Scientist: The target is COMM domain-containing protein 6 from Xenopus laevis: MFERELEALGFEKTGDLIKIVPPDLFAELCQQSVQHLQRQRSGVDCHAIFQSFQAVGVHISEDELRKIIRGMTALFSTAAKYNVTCEELLSMLISKLPKQILQVIRHVWNEEGKHLCELQKSRDLLPSGELVDFHWKIGMAVSSDSCRSLNHPYVTVELKVADYSGQITSKILELTIPEFKNFHKQFKEMSAVLETV

The starting nanobody, numbered sequentially along its chain, is: QVQLVESGGGLVQAGGSLRLSCAASGFTDSIGRMNWFRRAPGKEREFVAAINWKFGITFYTDSVQGRFTISRDHAKNTVSLQMNSLRPEDTAVYYCAARVYSDDGAYEYWGQGTRVTVSA

Folding the sequences together gives this model.
């Protein structure tokens, strides 16, 4: 399950890019991914990080940096979704990544893995996908199959999210007015995620 | 803004030890990592050691692995470099650096440097 989903997200291509990153800078990229998932940073300007890395002599393109951050975000969010142990996570990566990189991932998961899994259970972990479109409208509730009472206003929200493979999926939410106000708060966080990919 | 002040440099005989310290002041943002770099006479600045501030993960250049130890103190916002088994080729000006992440980007701050001289 975890392996199959990680492969579907295209992590193998991310692994090739990670191999060329110095391990100390890779740890900083992991920090960005984890802090982003934890909502501790509302947005990360990949261009500014790229310029900062170039200033210290790191030869990595901005596109490569963006792909690595996106790939690591997907790795940690998927690992949290399946509540994997550190041993399970590393066993799946040992053939794909260098030893120093695996040691960084071990430290990161030992420090943050439980918290990320708790956020996943409470649904407070930021989605790993890219939001590409957003629509909403107000409607009146129609009764269920049981034909119960009507006349409750609701908001229909359609989110179109691109995964790492470029596949677009639609999620449709039907929210009460109070729920929509709460969604607005979360929408700002989703917008920040999409700006880092 | 952020100011980095190095201390602990000096003259030492080969095989000796020194401990460098770097204090960060004026800090209001998240530290991503703190590093030590060095510049020997006639050479370019080279990486020595780094510590990831959040996770505590340490990194060293090959020539100092096993001899130097970088450590951090969250309460004092300091990083230290314990240098053991010093060699004449470790003679350099040692610079402390910090990468700090804010809402609008990432910034590098550098100290003025502290001189380490290792005599034969």
């Amino acid at each position: 399950m975890f392996e199959r989903e990680l492969e579907a997200l295209g992590f193998e291509k991310t692994g090739d890019l990670i191999k060329i990153v110095p391990p100390d800078l890779f740890a900083e990229l992991c920090q960005q991914s984890v802090q982003h998932l934890q909502r501790q940073r509302s947005g990360v300007d990949c261009h500014a990080i790229f310029q900062s890395f170039q200033a210290v002599g790191v030869h990595i393109s901005e596109d490569e940096l963006r792909k690595i951050i996106r790939g690591m975000t997907a790795l940690f969010s998927t690992a949290a979704k399946y509540n994997v142990t550190c041993e399970e996570l590393l066993s799946m990566l040992i053939s794909k990544l260098p030893k120093q990189i695996l040691q960084v991932i071990r430290h990161v998961w030992n420090e943050e893995g439980k918290h990320l899994c708790e956020l996943q259970k409470s649904r407070d972990l930021l989605p790993s996908g890219e939001l590409v479109d957003f629509h909403w409208k107000i409607g009146m509730a129609v009764s269920s199959d049981s034909c119960r009472s009507l006349n409750h206003p609701y908001v229909t929200v359609e989110l179109k999210v691109a995964d790492y493979s470029g596949q677009i999926t639609s999620k449709i939410l039907e929210l009460t007015i109070p729920e929509f106000k709460n969604f607005h708060k979360q929408f700002k966080e989703m917008s920040a995620v999409l700006e880092t990919v | 803004q952020v100011q980095l002040v190095e201390s602990g440099g000096g003259l030492v005989q080969a095989g000796g030890s020194l401990r460098l310290s770097c204090a960060a002041s004026g800090f209001t943002d998240s530290i991503g990592r703190m590093n030590w770099f060095r510049r020997a006479p006639g050479k370019e600045r080279e990486f020595v050691a780094a510590i990831n501030w959040k996770f505590g993960i340490t990194f060293y250049t090959d020539s100092v692995q096993g001899r130097f130890t970088i450590s951090r103190d969250h309460a004092k916002n300091t990083v230290s470099l314990q240098m053991n088994s010093l060699r004449p080729e470790d003679t350099a000006v040692y610079y402390c650096a910090a990468r700090v992440y804010s809402d609008d980007g990432a910034y590098e701050y550098w100290g003025q440097g502290t001189r380490v001289t290792v005599s034969a």

Colleague: All structures and binding outcomes here are computational estimates, and none has been measured.

Scientist: Might the binder's A106G mutant be expected to bind more poorly?

Colleague: Yes, poorer binding is expected. A106 in CDR3 only grazes the target's A48, I49 and S52, yet with glycine no reliable binding arrangement emerges. Losing the methyl group may loosen the loop or its fit.

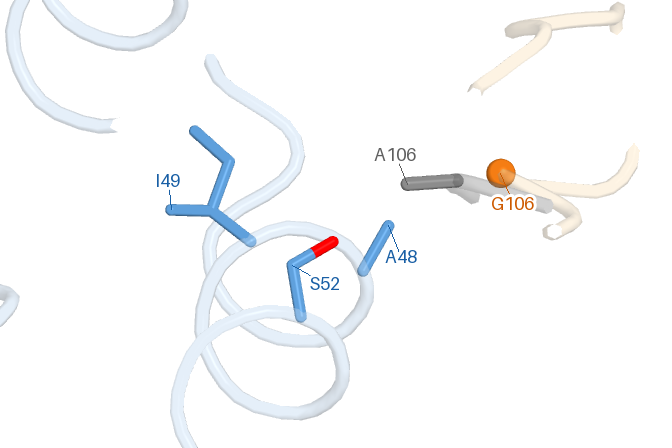
A106G beside target A48, I49 and S52, with the old side chain gray, the new residue orange and target residues blue. Only one of the repeated predictions is pictured each time, with dashes for its possible hydrogen bonds; the text counts only contacts that most of the models share.

Scientist: Is complex formation favoured or disfavoured by R33H/K54Y/R99K?

Colleague: Strongly disfavoured, in the prediction. The binder's R33 in CDR1 originally forms salt bridges with target D24 and E28, K54 in CDR2 with target E112, and R99 in CDR3 with target E28. The mutant's placement is uncertain. Disrupted charge pairing is plausible, but no single change can be blamed.

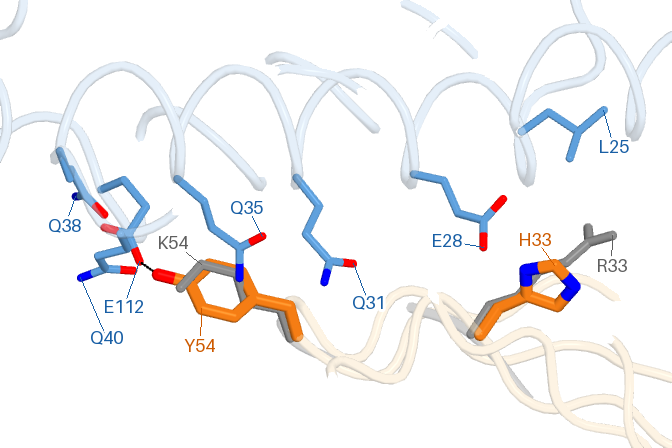
K54Y and R33H, with target residues including L25, E28, Q31 and E112.

Scientist: Does A106H make the nanobody bind better?

Colleague: No, it is predicted to bind far worse, with no dependable pose. The histidine ring may be too bulky where alanine skims the target helix.

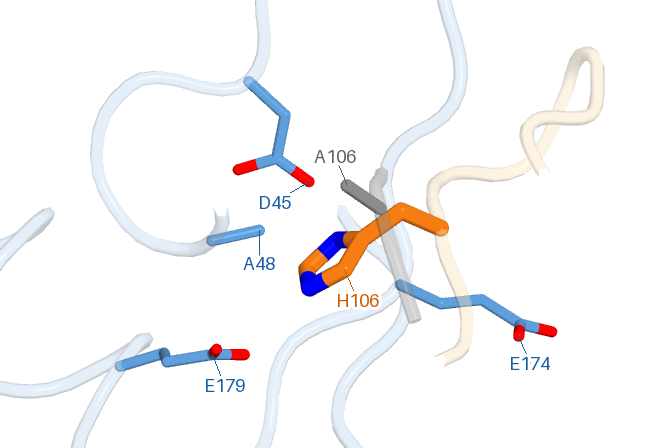
A106H, with the old binder laid onto the new pose, and target D45, A48, E174 and E179.

Scientist: Might A106K weaken binding?

Colleague: Yes, weaker binding is expected, and the new contacts are uncertain. Since glycine, histidine and the long, charged lysine all fall short, a small side chain seems to suit this spot.

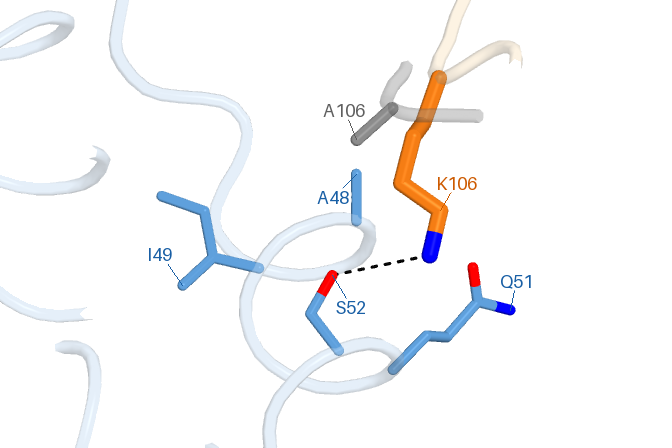
A106K with target A48, I49, Q51 and S52.

Scientist: Does Y101T favour or disfavour the complex?

Colleague: It strongly disfavours the modelled complex. Y101 in CDR3 hydrogen-bonds to target E28, rests against Q32 and I49, and makes a backbone hydrogen bond with R41. Threonine probably cannot span that surface, and the mutant finds no convincing placement.

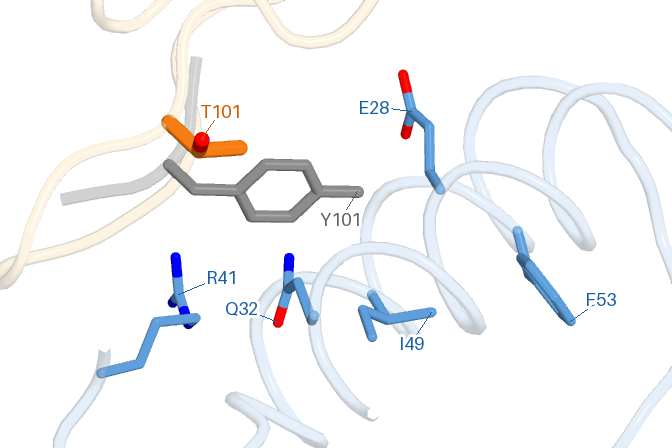
Y101T with target E28, Q32, R41, I49 and F53.

Scientist: Does R33L improve binding?

Colleague: No, predicted binding is far worse, without a trustworthy pose. Uncharged leucine cannot replace arginine's salt bridges to target D24 and E28, which suggests that this acidic patch needs a positive partner.

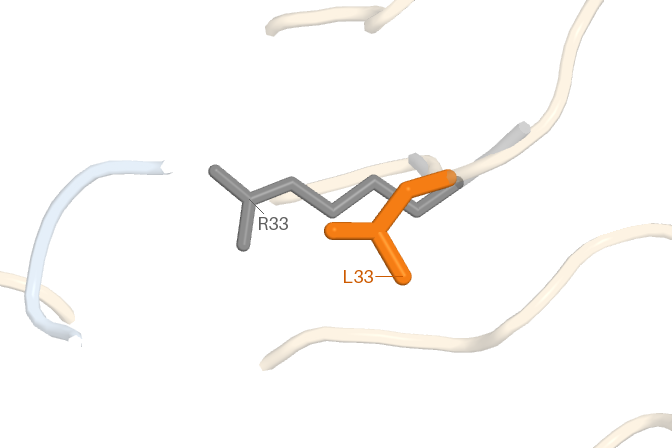
R33L, with the old binder laid onto the new pose and no target residue near enough to draw.

Scientist: Might G32A/F55Y/V100A bind more poorly?

Colleague: No, it is expected to bind far better, and it becomes the best design so far. In CDR1, A32 rests against target E28, which glycine hardly reaches. In CDR2, Y55 keeps the ring's contacts with target Q31, V108, E111 and E112 and adds a hydrogen bond to E112. Position 100 in CDR3 makes no lasting contact either way.

Elsewhere, binder R33 gains target L25, while binder Y101 loses target I49 but gains a hydrogen bond to Q32. The changes come together, so none earns the credit alone.

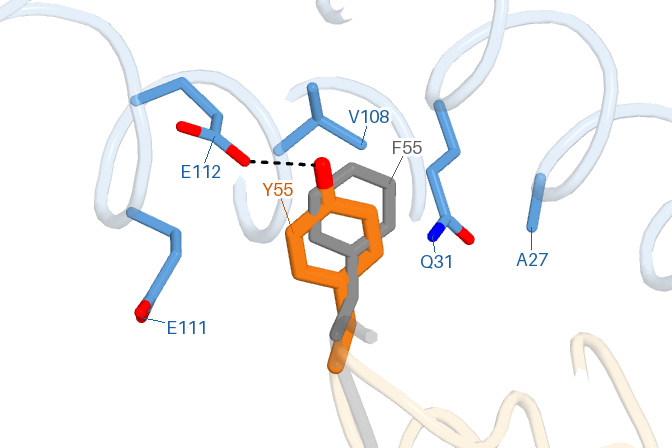
F55Y with target A27, Q31, V108, E111 and E112.

Scientist: On that background, is complex formation favoured or disfavoured by D29S?

Colleague: Favoured, by the prediction, so D29S joins the best design so far. Neither residue at this CDR1 position steadily touches the target, so direct contacts don't explain the gain.

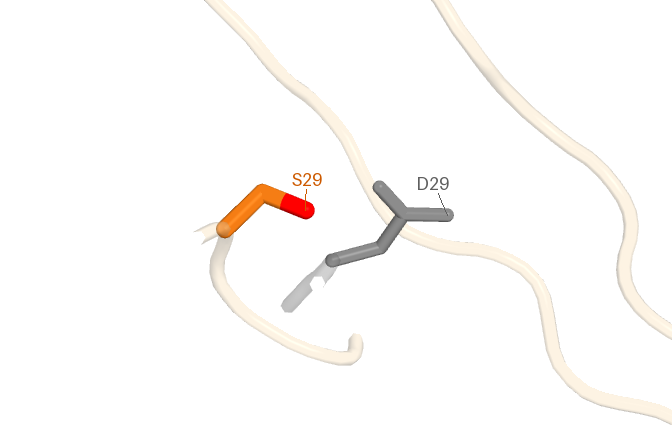
D29S, with no target residue near enough to draw.

Scientist: Does Y55E make it bind better?

Colleague: No, computed binding is far worse. In the best design so far, Y55 lies against target Q31, H107, V108 and E111, whereas the mutant has no reliable placement. Glutamate removes the aromatic surface and may be repelled by the target's E111 and E112.

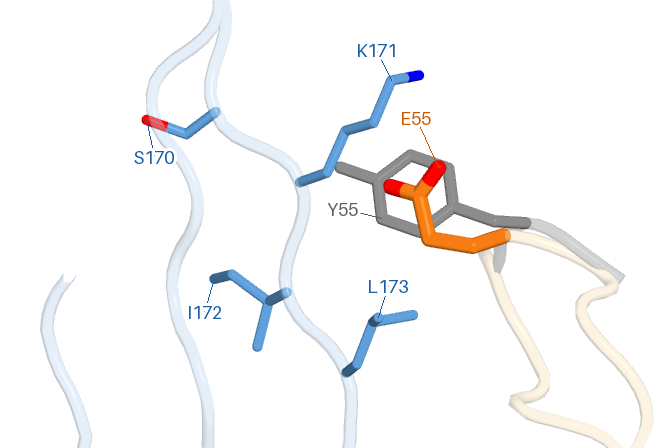
Y55E, with the old binder laid onto the new pose, and target S170, K171, I172 and L173.

Scientist: Might F59I be expected to bind more poorly?

Colleague: Yes, much poorer binding is expected. F59 in CDR2 covers target P22, P23, D24 and V56, while isoleucine keeps only P22 and D24. The binder's framework residue F37 also loses target A55. Aromatic rings often stack well on prolines, and a branched side chain probably fits less closely.

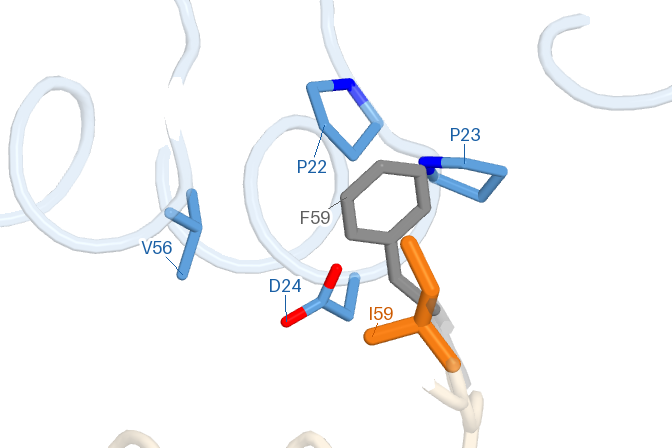
F59I with target P22, P23, D24 and V56.

Scientist: Is the complex favoured or disfavoured by M34V/A106G/E108I?

Colleague: It is predicted to be strongly disfavoured. Binder positions 34 in CDR1 and 108 in CDR3 make no steady contact before or after, and position 106 loses its light touch on target A48. Target E28 loses its salt bridge to binder R99 and gains one to R33. The loops may be shifting. A106G is unfavourable alone in the starting design, but its share here is unclear.

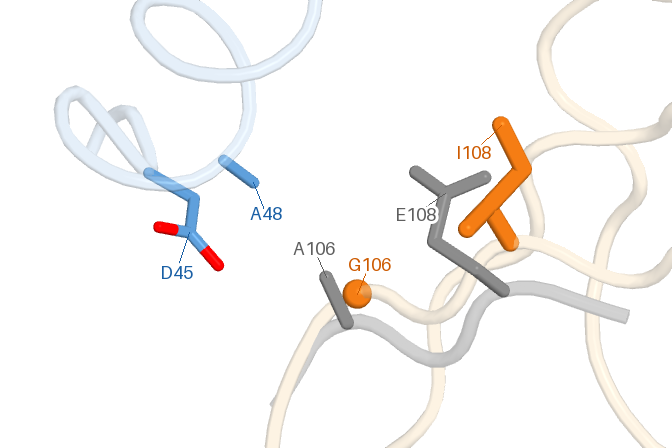
A106G and E108I with target D45 and A48.

Scientist: Does Y101D strengthen binding?

Colleague: No, modelled binding falls sharply. Tyrosine hydrogen-bonds to target E28 and Q32 and leans on Q32 and D45. Aspartate instead forms a salt bridge with target R41, but sits near the negative D45. Repulsion and lost contacts probably outweigh the new pairing. As with threonine, a short side chain seems inadequate.

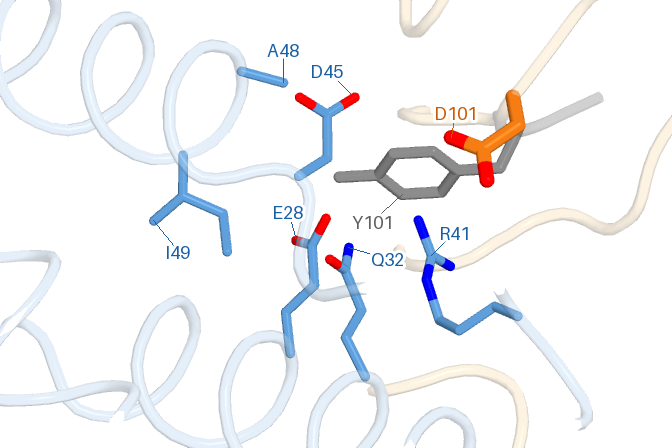
Y101D with target residues including E28, Q32, R41 and D45.

Scientist: Might R99W bind more poorly?

Colleague: No, predicted binding is similar, and the change is not carried forward. Arginine pairs with target E28 and hydrogen-bonds to S52 and the A48 backbone. Tryptophan instead lies against target S52, A55 and V56, while binder R33 switches its salt bridge from target D24 to E28. The new packing may offset the lost polar contacts.

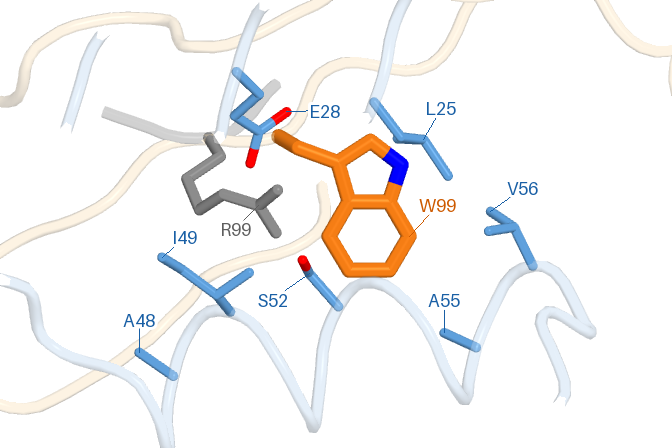
R99W with target residues including E28, A48, S52, A55 and V56.

Scientist: Is complex formation favoured or disfavoured by Y55F?

Colleague: Slightly favoured in the prediction, so it is kept. Phenylalanine retains target Q31, H107 and V108 but loses E111, and binder N52 gains a hydrogen bond to target Q31. This reversal suggests that the ring matters more than the hydroxyl, and that the earlier gain may owe more to G32A or V100A.

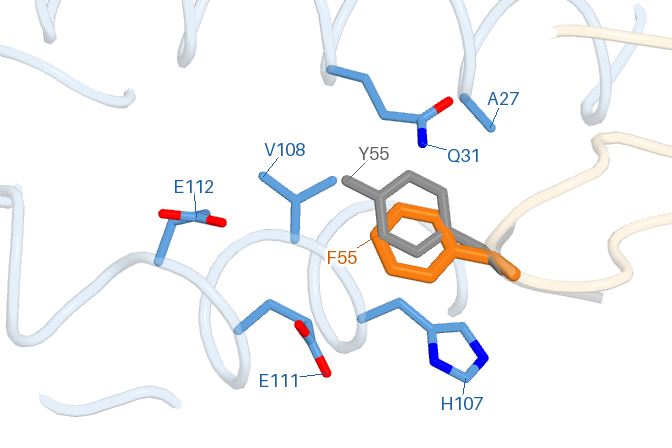
Y55F with target residues including Q31, H107, V108 and E111.

Scientist: Which design is best overall?

Colleague: D29S/G32A/V100A, which is predicted to bind far better than the start and has a confidently modelled interface: QVQLVESGGGLVQAGGSLRLSCAASGFTSSIARMNWFRRAPGKEREFVAAINWKFGITFYTDSVQGRFTISRDHAKNTVSLQMNSLRPEDTAVYYCAARAYSDDGAYEYWGQGTRVTVSA

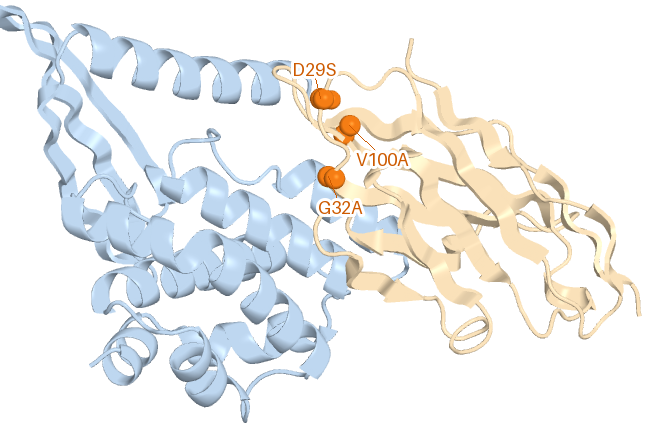
The whole final complex, with the target pale blue, the binder pale orange and the D29S/G32A/V100A side chains as orange spheres.

Scientist: What does this target want from a binder?

Colleague: The predictions favour aromatic side chains at binder positions 55, 59 and 101. F55 lies against target Q31, H107 and V108, F59 covers target P22, P23 and V56, and Y101 hydrogen-bonds to target E28 and Q32. They also favour arginine at binder position 33, facing the target's acidic D24 and E28, while position 99 accepts either arginine's polar contacts or tryptophan's packing.

Around these, the predictions favour small binder residues: serine at 29, alanine at 106, and alanines at 32 and 100, whose effects are not separated. They argue against removing the charge at 33, putting acids at 55 or 101, trading the rings at 59 or 101 for smaller side chains, and either shrinking or enlarging A106.